Biochemist: Which surface of the target does this antibody Fv cover?

Structural biologist: A patch of helices and an intervening loop on a putative peptidoglycan binding domain-containing protein from Eubacteriales. Every structure and binding outcome here is computed, not measured.

Biochemist: The target sequence is: MVCRRRILRIGNWGDDVAILQNTLASLDYYTGPIDGIFGPLTRQAVMRLQADNGLVPDGIVGPLTYNVIDQLVP

The starting Fv is: VH: QVQLVQSGAEVKKPGASVKVSCKAFGYTFENFNIHWVRQAPGQGLEWVGWINPKSGYTKYAQKFQGRVTMTRDTSISTAYMELSRLRSDDTAVYYCARGDKRIDYRAFVVWGQGTMVTVSS VL: DIQMTQSPSSVSASVGDRVTIACRASQDTMDELNWYQQRPGKAPQLLIYAISNLQSGVPSRFSGSGSGTDFTLTINSLQPEDFATYYCQQTFRRPRTFGGGTKLEIK

Predicted starting complex, target first:
Amino acid sequence: MVCRRRILRIGNWGDDVAILQNTLASLDYYTGPIDGIFGPLTRQAVMRLQADNGLVPDGIVGPLTYNVIDQLVP
Amino acid sequence: QVQLVQSGAEVKKPGASVKVSCKAFGYTFENFNIHWVRQAPGQGLEWVGWINPKSGYTKYAQKFQGRVTMTRDTSISTAYMELSRLRSDDTAVYYCARGDKRIDYRAFVVWGQGTMVTVSS
Amino acid sequence: DIQMTQSPSSVSASVGDRVTIACRASQDTMDELNWYQQRPGKAPQLLIYAISNLQSGVPSRFSGSGSGTDFTLTINSLQPEDFATYYCQQTFRRPRTFGGGTKLEIK
């Protein structure tokens, strides 16, 4: 059984956003501060990852986007 | 002073390999990805790929997939790009570059001086 | 791949002139459009990032504009040091791609 991670989008904040930001930075998608605040820079980075991996680049981290991230990070 | 310093010019024959180095100064090497960009004589700029110096992860432009290998040695703050099975149209200046965390770093703010690689029979 | 097309490929101008350089992307770049200056024998240098933002130390005579797929670099009142080759770049999709360049020559 896989625990569901919350959907992340602009306006969200917390430790899971900071983890996302650090992961996106390691994959060369994010350059902003690792501040745990899902702002416009975080949204743009999610869109870059989504576009490169055949997803709709809506800037929202849902189950499809989480799956892509999990496959890209060991 | 933030700086990227590259190895010297190389002359190679078709079919050989070349390995270009890029040594980082003035910052924590592991904190910034290194990108490689090339420029054939009289031509434009072409992105080759990138490496994450912390993890060793790489991504290459499809054109170079299978012929390019990017590595690094974090103990000497140095990134490498190796291109194999060289042909005459690989003749170019090869640059390493990195972004800046205070702007959208997908732009390249710091560039190495370039390494000329000449492939001739 | 997103293809970047610059025009003109070269332009002749005099000190004090106003010059515009165009860049067109084959697909939406989501505002991820940068401009570089390359002087002869030198590595490129960043001028403008994200369409219109001047990099630190870049004179205010440089400006960028555009959206979607169509972008313009403008240089007002050219100076001798501005005679160089200019490249646009998109960074939204891999591979990150550059325009073919515009060489700005003295008339």

How do they meet?

Structural biologist: H: and L: mark the heavy and light chains, target residues have no prefix, and numbering is sequential along each chain. H:Asn33, H:His35, H:Trp50 and L:Arg96 surround Asp28 in the target loop. The light chain also covers the helix bearing Gln44, Met47, Arg48, Ala51 and Asp52. This is our working design.

Biochemist: In CDR-L3, L:Arg96 forms a salt bridge with Asp28. True or false: the L:R96K mutant would outperform the working design.

Structural biologist: False, they are predicted to roughly tie. Lysine keeps the bridge, suggesting that either positive side chain serves. The mutation is not kept.

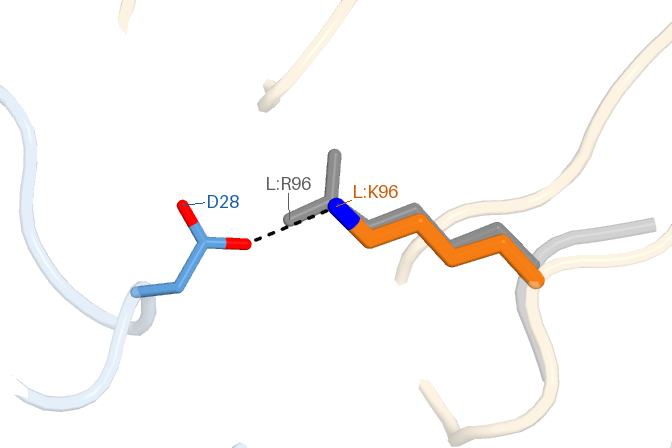
L:R96K beside Asp28, with the old side chain gray, the new one orange and target residues blue. The close-ups each come from a single predicted structure, whose polar contacts are dashed; the description keeps to bonds found in a majority of the models.

Biochemist: H:Gly99 in CDR-H3 has no steady target contact. Is binding lower or higher after H:G99R?

Structural biologist: Higher, by prediction. The new arginine and H:Arg106 both settle against Thr31, although salt bridges from H:Asp104 to Arg48 and L:Arg93 to Asp52 disappear. Fuller coverage of the target loop may outweigh those losses. H:G99R joins the working design.

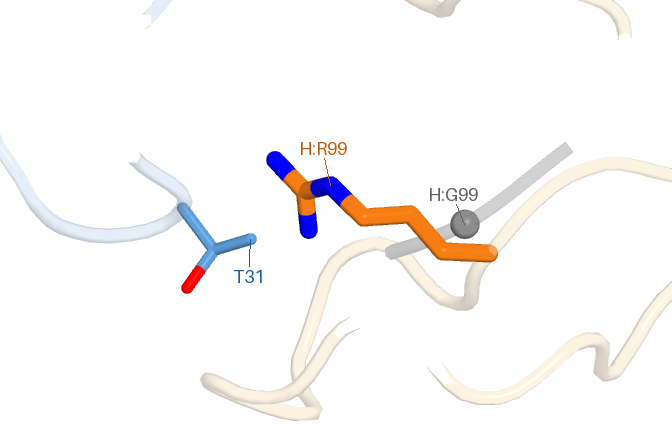
H:G99R shown with target Thr31.

Biochemist: H:Lys59 in CDR-H2 grazes Leu72. H:Arg106 in CDR-H3 hydrogen-bonds to the Asp28 backbone and lies against Thr31 and the like-charged Arg48. Is H:K59V with H:R106D a gain or a loss?

Structural biologist: A large predicted loss. The mutant has no reliable placement on the target, so I cannot describe new contacts or divide the blame.

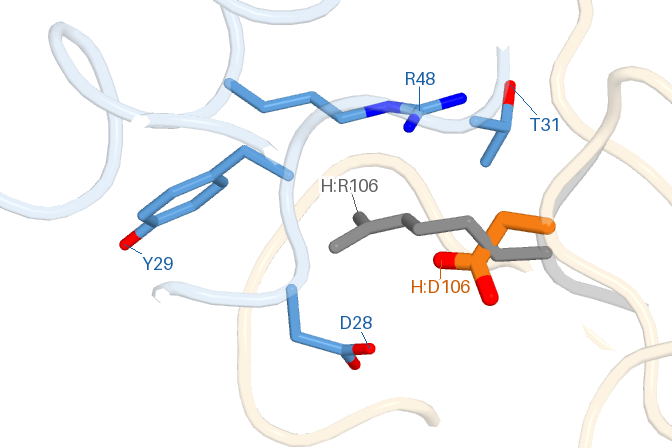
H:R106D shown with target Asp28, Tyr29, Thr31 and Arg48.

Biochemist: Does H:R106Q alone, putting a neutral amide at that site beside Arg48, compromise recognition?

Structural biologist: Yes, predicted recognition suffers. Glutamine still touches Arg48, but bonds to the backbone of Tyr29 instead of Asp28 and leaves Thr31. H:Arg99 gains a bridge to Asp28, while L:Arg94 loses its bond to Tyr29. Arginine's fit along the loop seems worth the nearby positive charge.

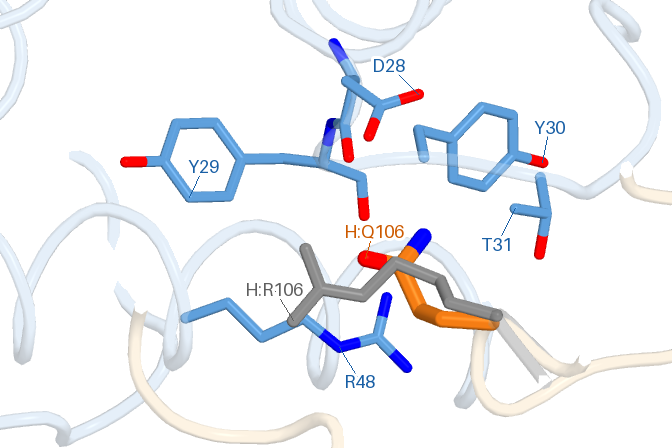
H:R106Q shown with target Asp28, Tyr29, Tyr30, Thr31 and Arg48.

Biochemist: Would H:R106E, replacing the same arginine with glutamate, bind more weakly or more strongly than the working design?

Structural biologist: Much more weakly, the predictions say, and no trustworthy pose emerges. An acid might seem to suit Arg48, but it cannot donate arginine's hydrogen bond and may be repelled by Asp28.

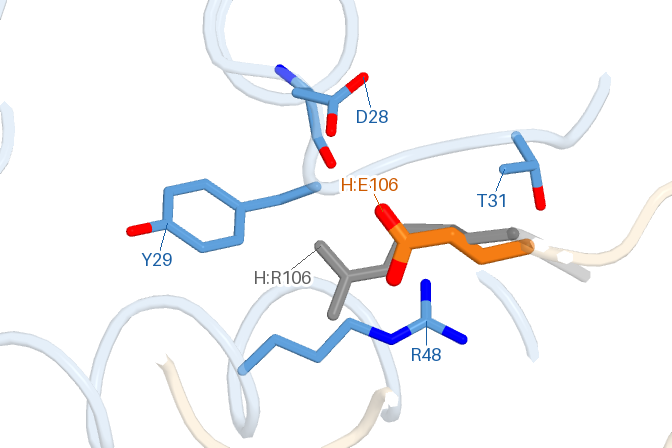
The H:R106E mutant laid onto the earlier design's pose, with target Asp28, Tyr29, Thr31 and Arg48.

Biochemist: H:Tyr57 in CDR-H2 currently rests on Leu27. True or false: H:Y57S would outperform the working design.

Structural biologist: False, it is expected to underperform badly. Serine makes no lasting contact, probably because it is too short to replace the ring's nonpolar packing.

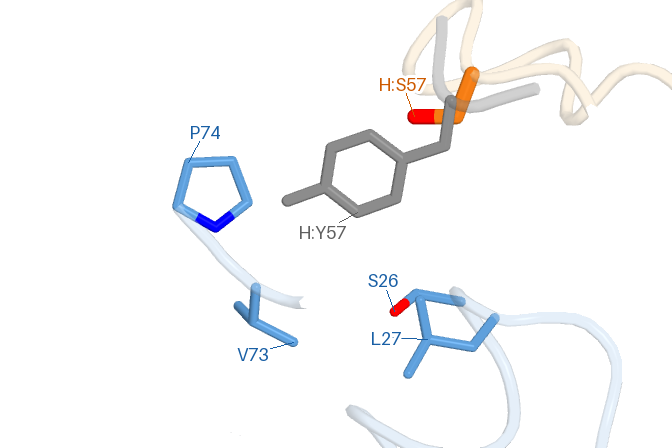
H:Y57S shown with target Ser26, Leu27, Val73 and Pro74.

Biochemist: H:Arg99 leans on Thr31. Is binding lower or higher after H:R99K?

Structural biologist: Far lower, as computed. Yet lysine keeps the Thr31 contact and adds a salt bridge to Asp28, so the contacts do not explain the drop. Arginine stays.

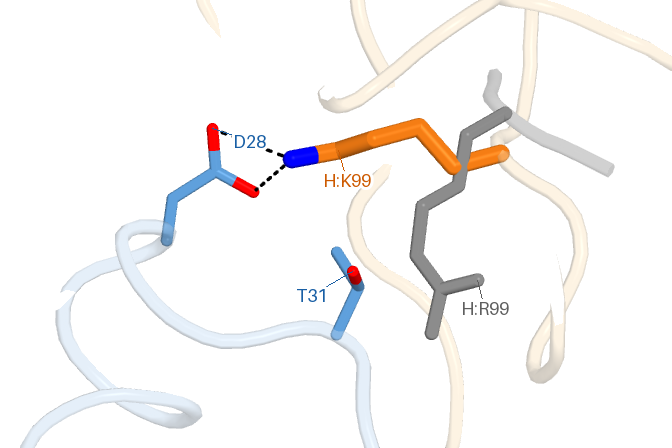
H:R99K shown with target Asp28 and Thr31.

Biochemist: H:Ile103 in CDR-H3 makes no persistent contact. Is H:I103P a gain or a loss, in your view?

Structural biologist: A predicted gain. Proline nestles against Gly32, whose lack of a side chain allows close approach. Its ring may also hold CDR-H3 in a suitable shape. H:I103P is carried forward.

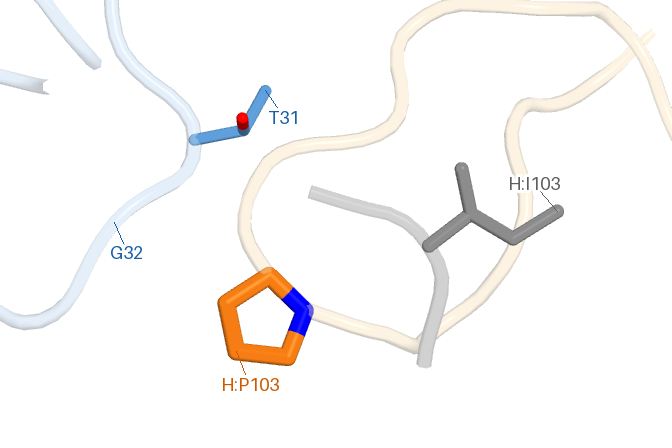
H:I103P with target Thr31 and Gly32, the old binder laid onto the new pose.

Biochemist: Next door, H:Asp104 touches Leu41. In CDR-L1, L:Met30 contacts Met47 and bonds through its backbone to Gln44. Do H:D104G and L:M30F together compromise recognition?

Structural biologist: No, modelled recognition improves. The glycine backbone hydrogen-bonds to Thr31, including its main chain, and the H:Tyr105 backbone bonds to Thr31 too. Phenylalanine preserves methionine's contacts. Glycine may let the loops draw together while the aromatic ring suits nonpolar Met47, but neither can be credited alone. Both enter the working design.

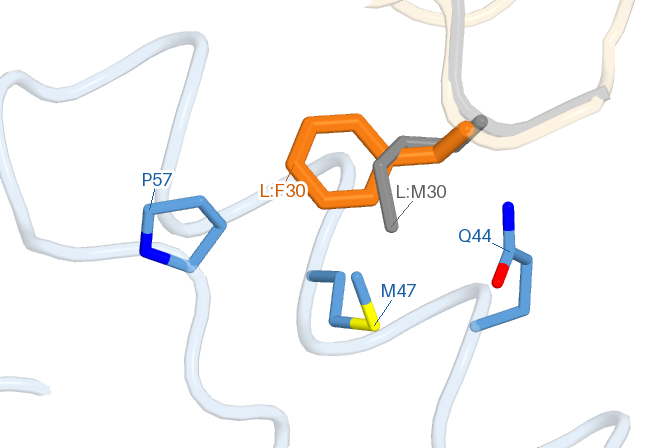
L:M30F shown with target Gln44, Met47 and Pro57.

Biochemist: H:Asn52 in CDR-H2 bonds to the Ser26 backbone, and L:Arg96 bridges to Asp28. Would H:N52H with L:R96Y make binding weaker or stronger?

Structural biologist: Far weaker is the prediction. Histidine merely rests against Ser26, and tyrosine offers Asp28 an uncharged hydrogen bond. H:Pro103 also leaves Gly32, and H:Gly104 loses its main-chain pairing with Thr31. Poorer polar anchoring is plausible, from either mutation or both.

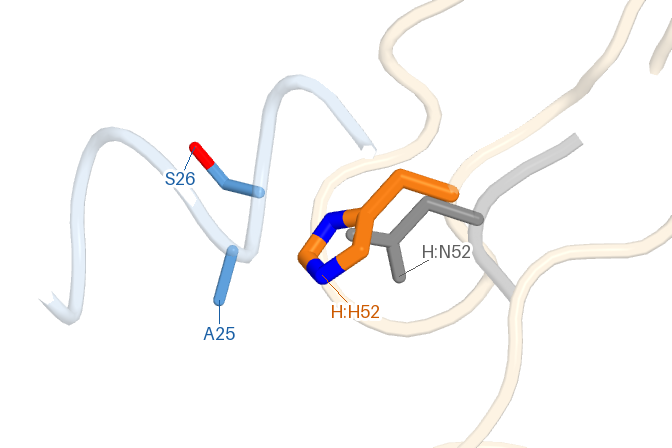
H:N52H shown with target Ala25 and Ser26.

Biochemist: H:His35 in CDR-H1 bonds to Asp28, while L:Glu32 in CDR-L1 bonds to Gln44 and bridges to Arg48. True or false: H:H35R with L:E32S would beat the working design.

Structural biologist: False, it is predicted to fall far behind. Arginine gains a bridge to Asp28, but serine manages only a hydrogen bond to Arg48, and both it and L:Phe30 lack the former bonds to Gln44. A looser hold on the helix or crowding around Asp28 could be responsible.

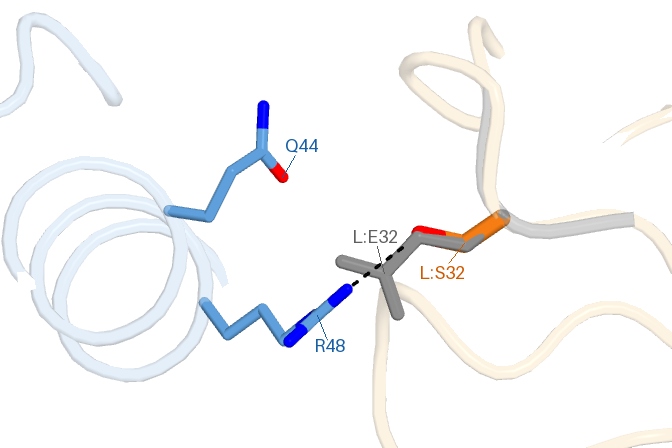
L:E32S shown with target Gln44 and Arg48.

Biochemist: H:Arg99 and H:Gly104 both engage Thr31. Is binding lower or higher after H:R99G with H:G104H?

Structural biologist: Lower, as modelled. Neither new residue holds a target contact, and H:Pro103 parts from Gly32. That fits the earlier benefit of H:Arg99, though histidine may also hinder the loop's approach.

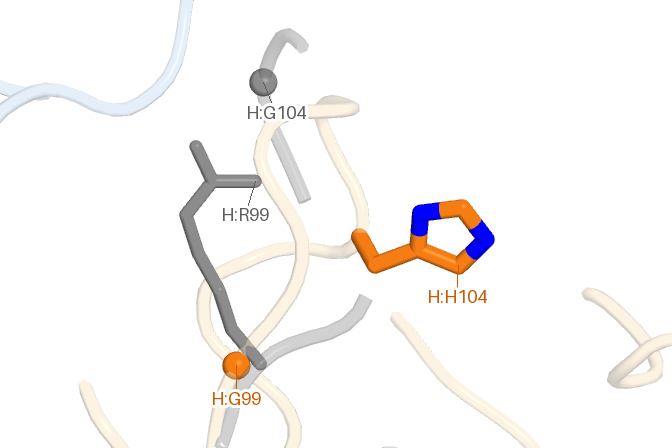
H:G104H and H:R99G, with the old binder laid onto the new pose and no target residue near enough to draw.

Biochemist: The H:Tyr105 backbone bonds to Thr31, and H:Arg106 still meets Asp28, Thr31 and Arg48. Is H:Y105P with H:R106K a gain or a loss?

Structural biologist: A computed loss. Proline, which lacks a backbone amide hydrogen, only brushes Thr31. Lysine keeps the Asp28 backbone bond and adds a salt bridge, but leaves Thr31. With H:Pro103's packing and H:Gly104's main-chain pairing also gone, the pair probably disturbs the loop's fit.

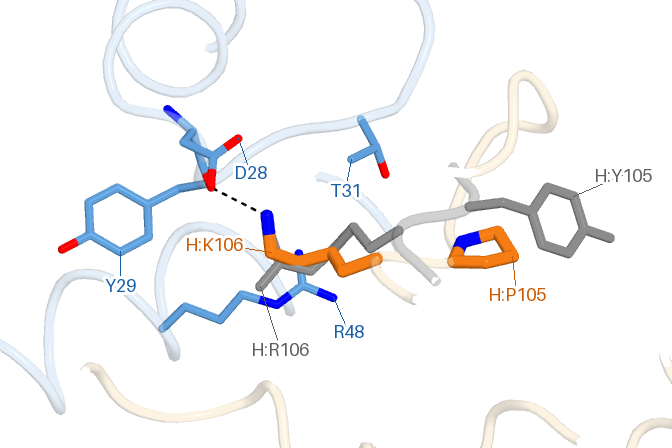
H:R106K and H:Y105P shown with target Asp28, Tyr29, Thr31 and Arg48.

Biochemist: In the working design, L:Arg93 of CDR-L3 touches Ala51 and again bridges to Asp52. Does L:R93H compromise recognition?

Structural biologist: No, predicted recognition is about unchanged. Histidine only skims those residues, and L:Arg94 loses its own Asp52 bridge, so these charge pairs may contribute little. The working design keeps arginine.

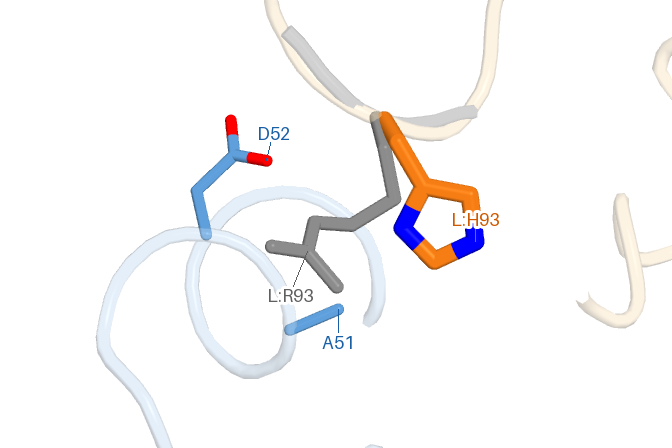
L:R93H shown with target Ala51 and Asp52.

Biochemist: With H:Pro103 and H:Gly104 now in place, H:Arg106 retains its Asp28, Thr31 and Arg48 contacts. Would H:R106Q make binding weaker or stronger here?

Structural biologist: Much weaker, by prediction. Glutamine keeps only the Arg48 contact, while H:Pro103's packing and H:Gly104's main-chain pairing vanish. The penalty is larger than before, perhaps because arginine now supports those neighbours as well.

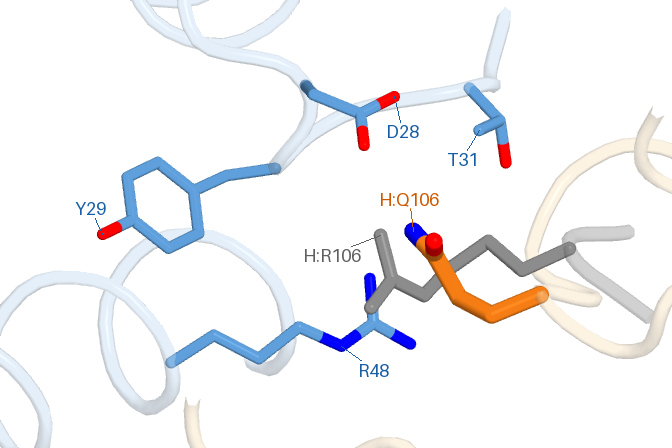
H:R106Q shown with target Asp28, Tyr29, Thr31 and Arg48.

Biochemist: Which design comes out best overall?

Structural biologist: The one carrying H:G99R, H:I103P, H:D104G and L:M30F, predicted to bind far better than the start, with a confidently modelled interface. Its sequence is: VH: QVQLVQSGAEVKKPGASVKVSCKAFGYTFENFNIHWVRQAPGQGLEWVGWINPKSGYTKYAQKFQGRVTMTRDTSISTAYMELSRLRSDDTAVYYCARRDKRPGYRAFVVWGQGTMVTVSS VL: DIQMTQSPSSVSASVGDRVTIACRASQDTFDELNWYQQRPGKAPQLLIYAISNLQSGVPSRFSGSGSGTDFTLTINSLQPEDFATYYCQQTFRRPRTFGGGTKLEIK

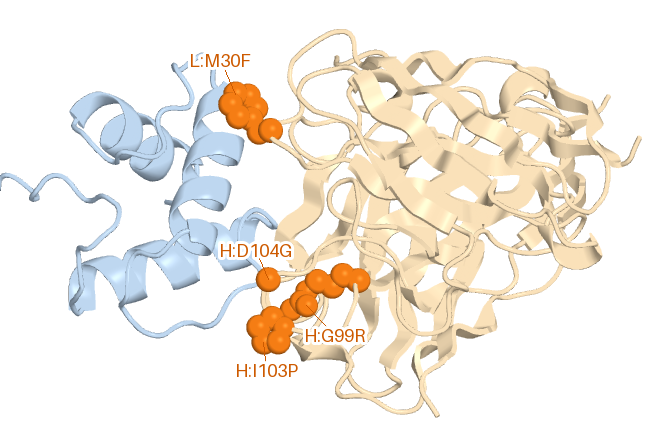
The whole final complex, with the target pale blue, the binder pale orange and side chains that differ from the start as orange spheres.

Biochemist: What does this target want from a binder?

Structural biologist: The predictions favor a CDR-H3 fitted closely to Thr31 and Gly32, with H:Arg99, H:Pro103, H:Arg106 and backbone hydrogen bonds from H:Gly104 and H:Tyr105. Around Asp28, they favor the donors H:Asn33 and H:His35 and either arginine or lysine at L:96, with aromatic H:Trp50 and H:Tyr57 covering Leu27 and Ser26. On the helix, the best design pairs acidic L:Glu32 with Arg48 and sets L:Phe30 and L:Phe92 against Met47, while L:93 tolerates histidine.

They disfavor serine at H:57, lysine at H:99, glutamine or an acid at H:106, and combinations that pull CDR-H3 off the target loop. Extra salt bridges to Asp28 repeatedly appear in mutants predicted to bind worse, so preserving the fit seems to matter more than adding charge pairs.